# Editing a minibinder against an ASCH domain-containing protein

Target, an ASCH domain-containing protein: MTHVMKLQSSSFDKIKQGKKIIEVRLYDEKRRDIKIGDMIEFKRESEQTENVKAKVVGLLNYKTFTDLANDFSASYFGYPDKEDLLKSIFTFYTKEQEEKYTVLGIRIKLIT

Starting binder: MEEKYKEIYKKLLKKYPGLFQISVNKDKEPPSPEEIEAILEDYIEKGEPVIVVIFRSSKSKFSKEVAEALVDFAYKNSEKGISALIIQE

Predicted starting complex, target first:
Amino acid sequence: MTHVMKLQSSSFDKIKQGKKIIEVRLYDEKRRDIKIGDMIEFKRESEQTENVKAKVVGLLNYKTFTDLANDFSASYFGYPDKEDLLKSIFTFYTKEQEEKYTVLGIRIKLIT
Amino acid sequence: MEEKYKEIYKKLLKKYPGLFQISVNKDKEPPSPEEIEAILEDYIEKGEPVIVVIFRSSKSKFSKEVAEALVDFAYKNSEKGISALIIQE
Repeated sequence: MTHVMKLQSSSFDKIKQGKKIIEVRLYDEKRRDIKIGDMIEFKRESEQTENVKAKVVGLLNYKTFTDLANDFSASYFGYPDKEDLLKSIFTFYTKEQEEKYTVLGIRIKLIT
Repeated sequence: MEEKYKEIYKKLLKKYPGLFQISVNKDKEPPSPEEIEAILEDYIEKGEPVIVVIFRSSKSKFSKEVAEALVDFAYKNSEKGISALIIQE
């Protein structure tokens, strides 16, 4: 199955360059459909036709973003340290959403 | 182990025929990265695809080193059918 995900330009570029290897989302209804071996088509949010394809080679279901960020170096997510990573995450998500859905780390492998 | 994790594992076995579980127990040391690699190399030599699942307790001695070792090994060997699944309790 192929899933479409939109990314801000910085995250898109980091994935395309191999600088970000774990994408992080809420484990909401849409993300619960993602399975190991599925494909993801990442699109730059500006509705450009530019895309990057990746395969799901790992799924990391954690209760909180902090717990996920404690188990992996911030560089896996494309950040220099955990503080910058968590600050960025919580600009998009609330603690209430985190508690309701839990979190998902998606380990990707780019398809060239 | 909580009953919900037992049910989750049963559902995973129906979905993924090559599932291998690593349990992290509060009372025992977690497996070393070297031990994980040795187990997974056996699957690679047999040519059998496998999804390695870890049920991580929030209170376990599970370490960043173990999590990274599993995920890195699965990435390096993904073409050989190795994948990683971590589920926090």

Every structure and outcome here was predicted by computer, and none was checked by experiment.

## Step 1: Y16H + A67H + S83D

Y16H + A67H + S83D scored far below the starting design, with no reliable pose. Binder Tyr16 and Ser83 had flanked target Ile36, Tyr16 also hydrogen bonding to its backbone, while Ala67 had rested against target Asp71 and Phe72. Added polarity beside these hydrophobic patches may have been costly, though no single edit could be blamed.

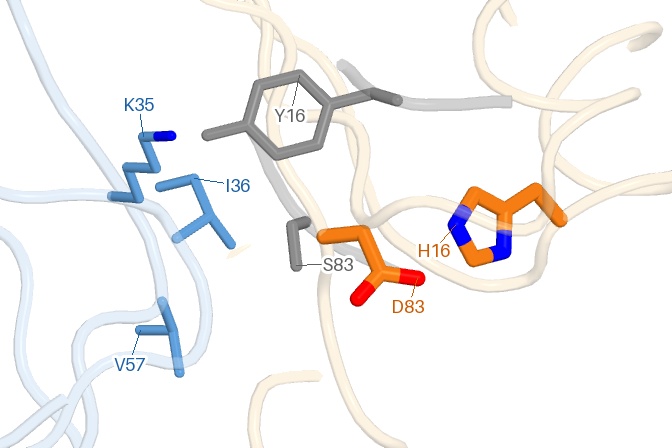
S83D and Y16H near target Lys35, Ile36 and Val57, with old side chains gray, new ones orange and target residues blue. In every panel, a dashed line is a polar contact in that particular model; only those that persist from model to model count as bonds in the text.

## Step 2: E68L + L85P + Q88A

E68L + L85P + Q88A also fell far below the parent and gave no dependable complex. Leucine could not reproduce binder Glu68's hydrogen bonds to target Ser73, nor alanine the bond from Gln88 to target Asp67. Proline probably distorted the binder's last strand, whose backbone had paired with target Val57, Leu59 and Asn61.

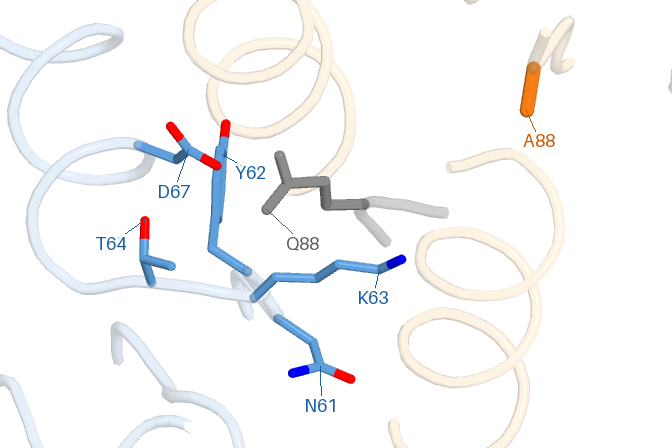
Q88A, laid onto the parent's pose, near target Asn61, Tyr62, Lys63 and Asp67.

## Step 3: A84L + I86L

A84L + I86L scored below the parent. Both edits lay in the pairing strand and preserved its backbone bonds, and binder Leu84 added packing on target Leu60. However, binder Tyr16 lost its hold on target Ile36, and Arg56 left target Tyr62. The new side chains may have shifted how the binder sat.

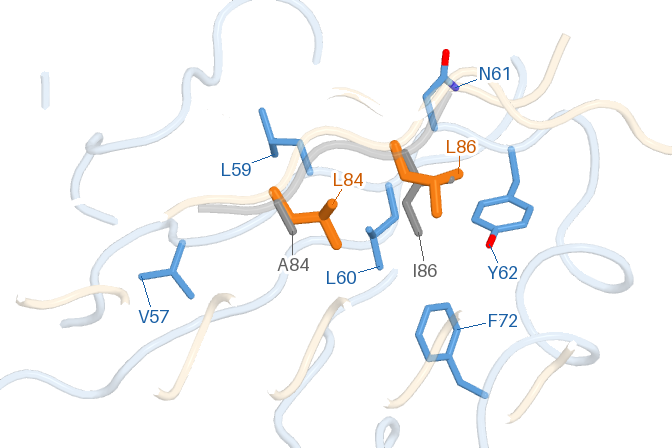
A84L and I86L beside target Val57, Leu59, Leu60 and Tyr62.

## Step 4: K15Y + D72V + Q88T

With K15Y + D72V + Q88T, the design landed far below the parent and could not be placed with confidence. Binder Lys15 had touched target Lys35. The likelier costs were polar: valine could not replace binder Asp72's hydrogen bond to target Tyr76, and Thr88 may have been too short to reach target Asp67.

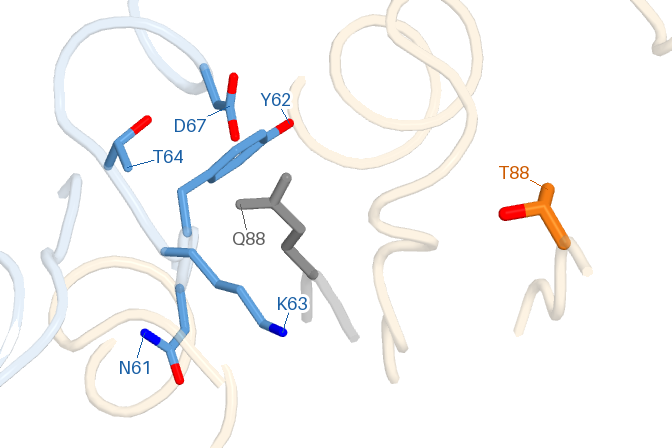
Q88T, overlaid on the parent's pose, beside target Tyr62, Lys63 and Asp67.

## Step 5: Y5Q

Y5Q scored above the starting design and became the parent. Neither tyrosine nor glutamine at this position in the binder's first helix made lasting contact with the target, so the contacts did not explain the gain.

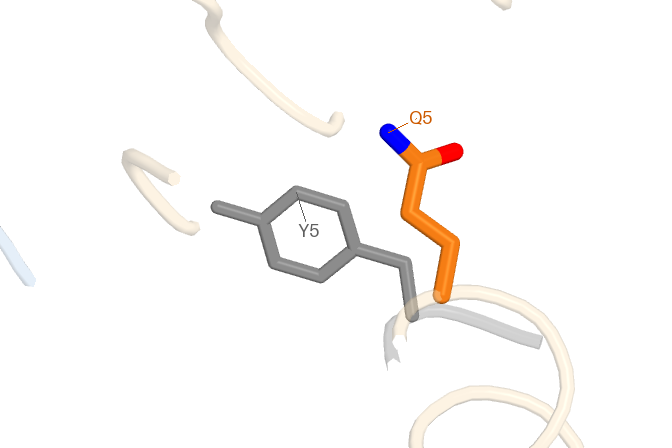
Y5Q, with no target residue near enough to draw.

## Step 6: Q88K + E89D

Q88K + E89D came in far below the parent. Binder Lys88 kept the backbone pairing with target Asn61 and lay against Tyr62 and Asp67, but lacked glutamine's hydrogen bonds to Asp67 and the Lys63 backbone and formed no salt bridge in return. The binder's terminal residue only grazed target Lys63 before and after. Binder Tyr16 also slipped off target Lys35, and Arg56 off target Tyr62.

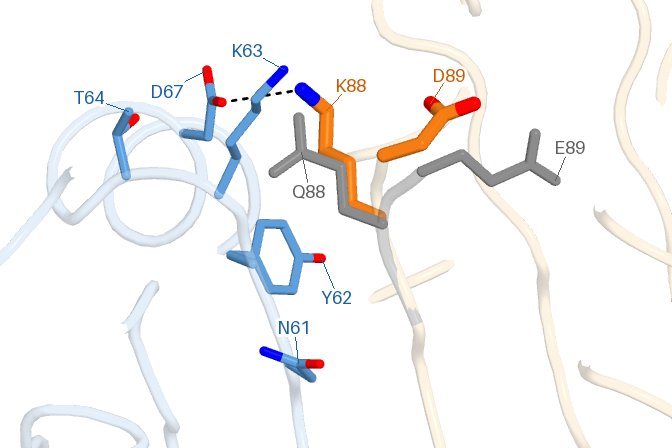
Q88K and E89D near target Asn61, Tyr62, Lys63 and Asp67.

## Step 7: K15Q + E68S

K15Q + E68S scored below the parent. Binder Gln15 still touched target Lys35. In the binder's third helix, Ser68 retained packing on target Phe72 but lost glutamate's contact with Tyr76 and its hydrogen bonds to Ser73. Nearby binder Lys64 let go of target Phe72 and Ser73 too, suggesting that serine was too short to secure this patch.

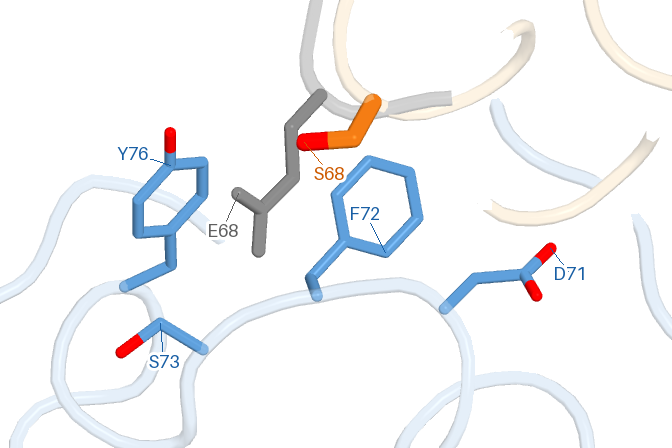
E68S facing target Asp71, Phe72, Ser73 and Tyr76.

## Step 8: F62V + E79D + Q88K

F62V + E79D + Q88K left the design far below the parent, its placement uncertain. Two binder loop residues were shortened: Phe62, which had lain against target Asp71 in the starting design, and Glu79, which had formed a salt bridge with target Lys109. Lost reach there may have compounded the removal of Gln88's side-chain hydrogen bonds.

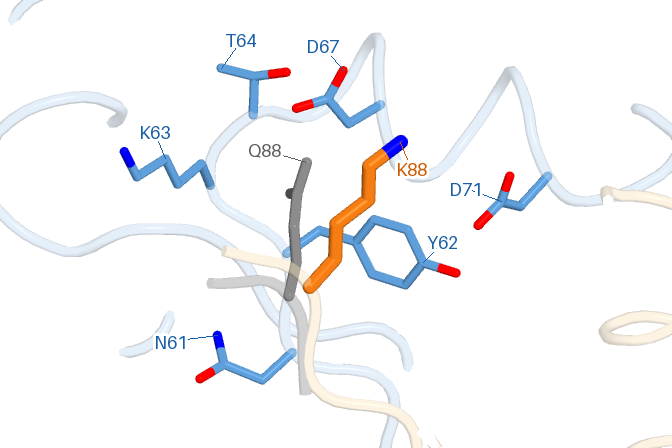
Q88K near target Tyr62, Lys63, Asp67 and Asp71.

## Step 9: E68F + L85V

E68F + L85V scored far below the parent, and no convincing complex emerged. Phenylalanine offered a ring to target Phe72 and Tyr76 but could not make binder Glu68's hydrogen bonds to Ser73. Valine also trimmed the strand residue that had packed on target Leu59. Either change could have contributed.

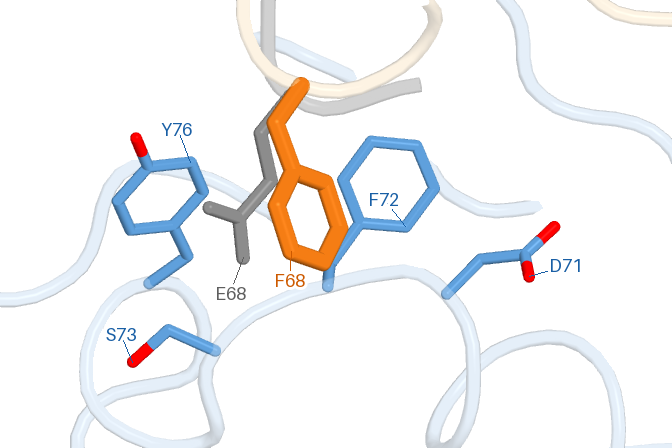
E68F beside target Phe72, Ser73 and Tyr76.

## Step 10: S32T + A67L + Q88N

S32T + A67L + Q88N ended below the parent. Binder loop position 32 stayed clear of the target, and Leu67 met target Asp71 and Phe72 as alanine had. Binder Asn88 kept its bonds to the target backbone but, being shorter than glutamine, lost Asp67. Binder Arg56 also lost packing on target Tyr62 and Asp71. Gains elsewhere, including binder Ile86 reaching target Phe72, apparently did not compensate.

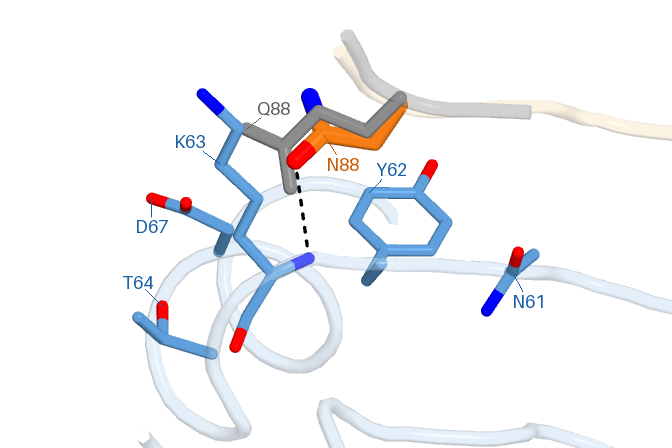
Q88N near target Asn61, Tyr62, Lys63 and Asp67.

## Step 11: Y75L + S78I + Q88N

Y75L + S78I + Q88N dropped far below the parent, without a trustworthy pose. Binder Tyr75 had lain against target Arg107 and Lys109, and Ser78 had hydrogen bonded to Lys109. Purely hydrophobic replacements probably suited this charged patch poorly, and Asn88 may again have fallen short of target Asp67.

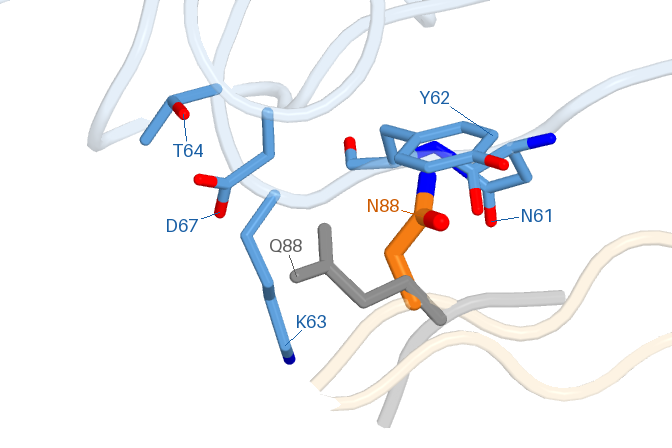
Q88N, set onto the parent's pose, near target Tyr62, Lys63 and Asp67.

## Step 12: A67L + S83G + Q88K

A67L + S83G + Q88K scored above the parent, and all three edits were carried forward. Binder Leu67 packed on target Asp71 and Phe72, while Gly83 only brushed target Ile36 and Val57. This time binder Lys88 formed a salt bridge with target Asp67.

Binder Asp72 gained a salt bridge with target Arg107, and the backbones of binder Tyr75 and Ser78 bonded to target Lys109 and Lys55, respectively, although binder Arg56 and Lys64 lost some contacts. Glycine may have let the strand settle differently. Since A67L and Q88K had each appeared in variants scoring below their parents, the gain could be assigned only to the combination.

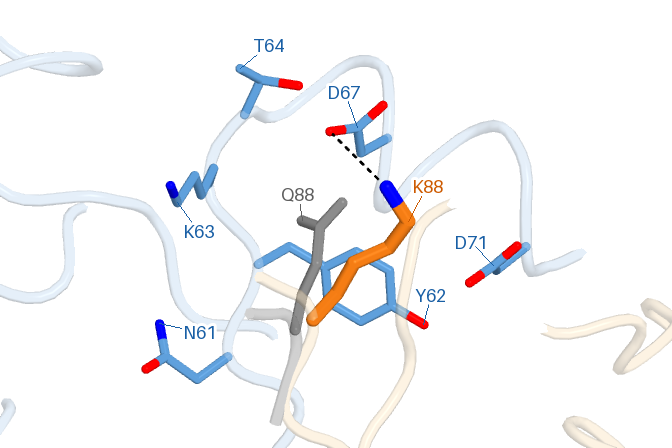
Q88K beside target Tyr62, Lys63, Asp67 and Asp71.

## Step 13: Y16D + S78W + L85M

Y16D + S78W + L85M scored far below the new parent. Binder Trp78 spread across target Ile36, Gly37, Lys55, Val57 and Lys109, but without serine's hydrogen bonds. Binder Asp16 lost tyrosine's contacts with target Lys35 and Ile36, and Met85 kept Ile36 but left Leu59. Broader packing did not appear to repay those losses.

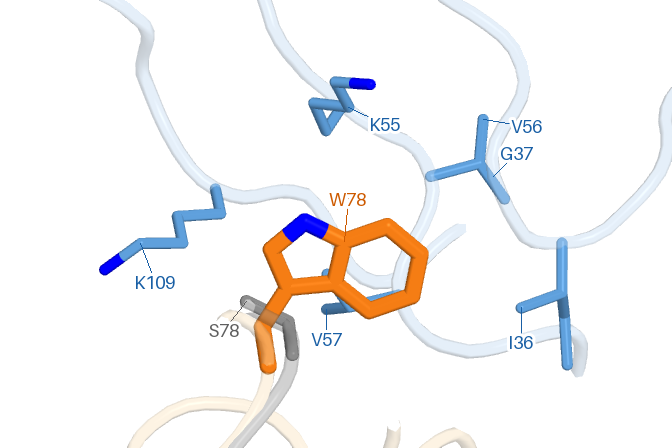
S78W among target Ile36, Gly37, Lys55, Val57 and Lys109.

## Step 14: K15E + L85I

K15E + L85I rose above the parent and replaced it. Binder Lys15 had only skimmed target Arg32 and Lys35, whereas Glu15 settled against Lys35, plausibly helped by its opposite charge. Binder Ile85 kept target Ile36 but lost Leu59, and binder Val71 and Ile86 lost target Arg107 and Phe72, respectively. The gain therefore seemed unrelated to the amount of packing, and neither edit was tested alone.

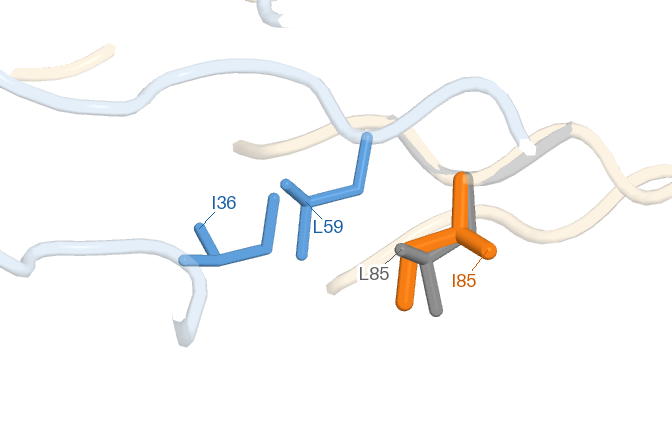
L85I beside target Ile36 and Leu59.

## Step 15: I85Y + I86W

I85Y + I86W scored below the parent. In the pairing strand, binder Tyr85 exchanged target Ile36 for Leu59, and Trp86 added packing on target Phe72 and hydrogen bonds to Asn61 and Tyr62. Yet binder Lys88 lost its packing and salt bridge with target Asp67. The large rings may have displaced the strand's end.

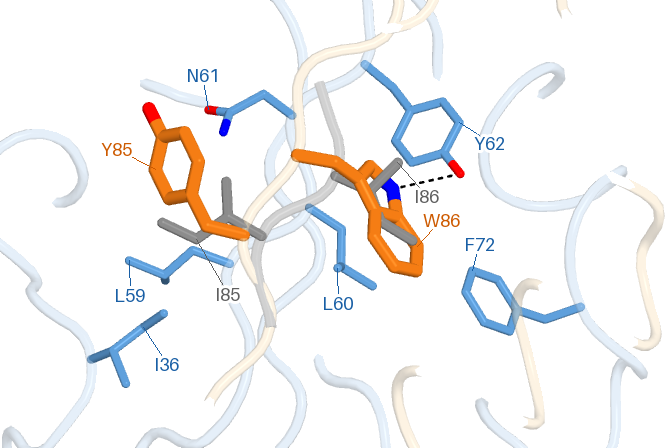
I85Y and I86W near target Ile36, Leu59, Leu60, Tyr62 and Phe72.

## Step 16: I86F + K88Y

I86F + K88Y likewise finished below the parent. Binder Phe86 kept target Leu60 but traded Tyr62 for Phe72. Binder Tyr88 still lay against target Tyr62 and Asp67 but had no charge for the salt bridge, and binder Asp72 lost packing on target Tyr76. The backbone pairing survived, pointing to side-chain fit as the likely cost.

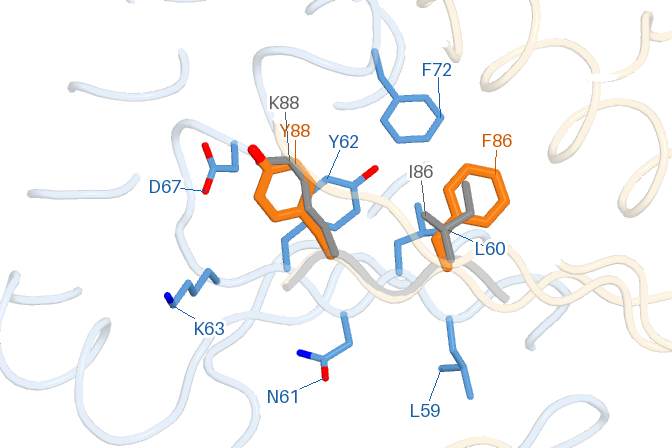
I86F and K88Y near target Leu60, Tyr62, Asp67 and Phe72.

## Step 17: I51L + D72F + E79W

I51L + D72F + E79W scored far below the parent, with no well-defined pose. Leucine was a conservative swap for binder Ile51, which had touched target Ile36. The aromatic edits probably mattered more, removing binder Asp72's bonds to target Tyr76 and Arg107 and Glu79's salt bridge with target Lys109.

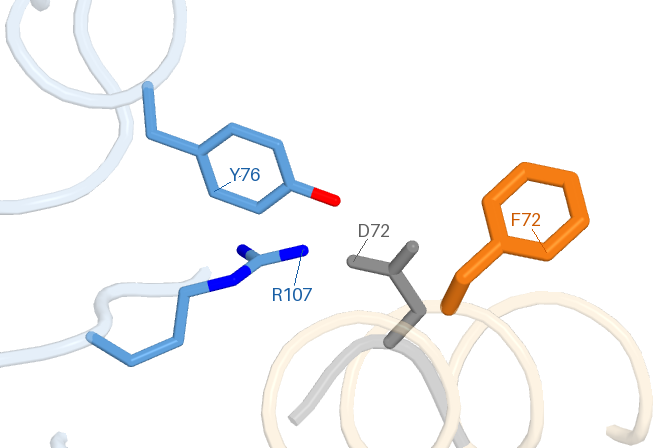
D72F, superposed on the parent's pose, near target Tyr76 and Arg107.

## Step 18: Y9L + L19I + Y75E

Y9L + L19I + Y75E came out above the parent and was kept. Binder positions 9 and 19 made no steady contact before or after. Binder Glu75 lay against target Val57, Arg107 and Lys109. It formed no salt bridge, but its charge plausibly complemented this basic patch. Hydrogen bonds from binder positions 75 and 78 to target Lys109 disappeared, while binder Glu15 gained a salt bridge with target Lys35 and Val71 regained target Arg107. The remote edits could also have contributed.

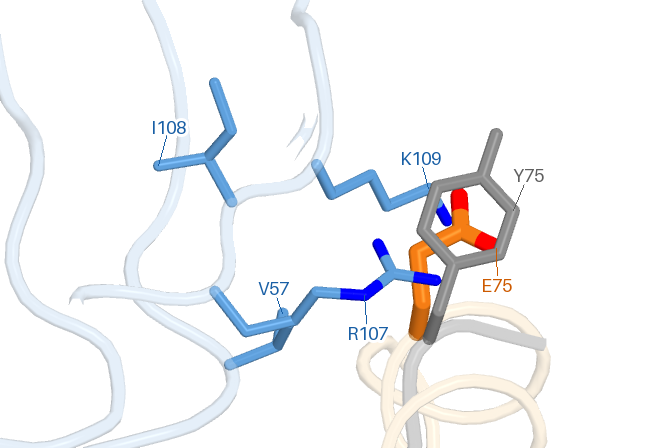
Y75E beside target Val57, Arg107 and Lys109.

## Step 19: Y16I + V71Y + D72R

Y16I + V71Y + D72R fell far below the parent and yielded no credible pose. Isoleucine lacked a side-chain group to replace binder Tyr16's hydrogen bond to target Ile36. Tyrosine may have crowded binder Val71's place against target Phe72 and Arg107, and binder Arg72 put a positive charge where aspartate had paired with Arg107.

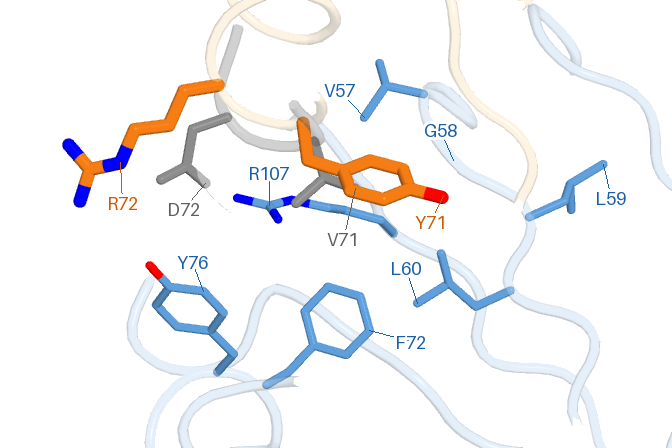
V71Y and D72R near target Leu60, Phe72, Tyr76 and Arg107.

## The final design

The best design came from step 18 and carried Y5Q + Y9L + K15E + L19I + A67L + Y75E + S83G + L85I + Q88K. It scored far above the start, with a confidently predicted interface.

Final binder: MEEKQKEILKKLLKEYPGIFQISVNKDKEPPSPEEIEAILEDYIEKGEPVIVVIFRSSKSKFSKEVLEALVDFAEKNSEKGIGAIIIKE

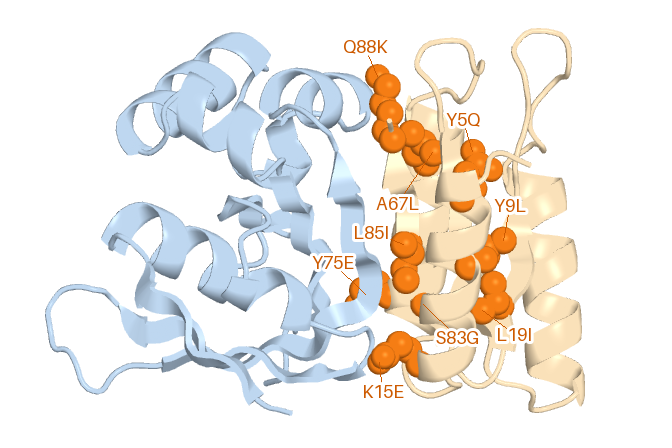
The final complex, with the target pale blue, the binder pale orange and side chains differing from the start as orange spheres.

## What this target wants

Most edits came in groups, so these preferences are inferences. The predictions favored a binder strand pairing through Ala84, Ile86 and Lys88 with the backbone of target Val57, Leu59 and Asn61. Moderate hydrophobic side chains suited the core: binder Ile86 on target Leu60 and Tyr62, Leu67 and Val71 on target Phe72, and Ile51 and Ile85 on target Ile36, where binder Tyr16 added packing and a hydrogen bond.

Around that core, the predictions favored complementary charge. Binder Glu15 faced target Lys35, while Asp72, Glu75 and Glu79 faced target Arg107 and Lys109. Binder Arg56 paired with target Asp71, and Lys88 with Asp67, though that lysine helped only as part of one combination. Binder Glu68 supplied the reach and polarity to bond with target Ser73.

The predictions disfavored variants that replaced binder Tyr16, Glu68, Asp72, Ser78 or Glu79, or put proline or aromatic rings into the pairing strand. Extra packing was generally a poor trade when a hydrogen bond or salt bridge was lost with it.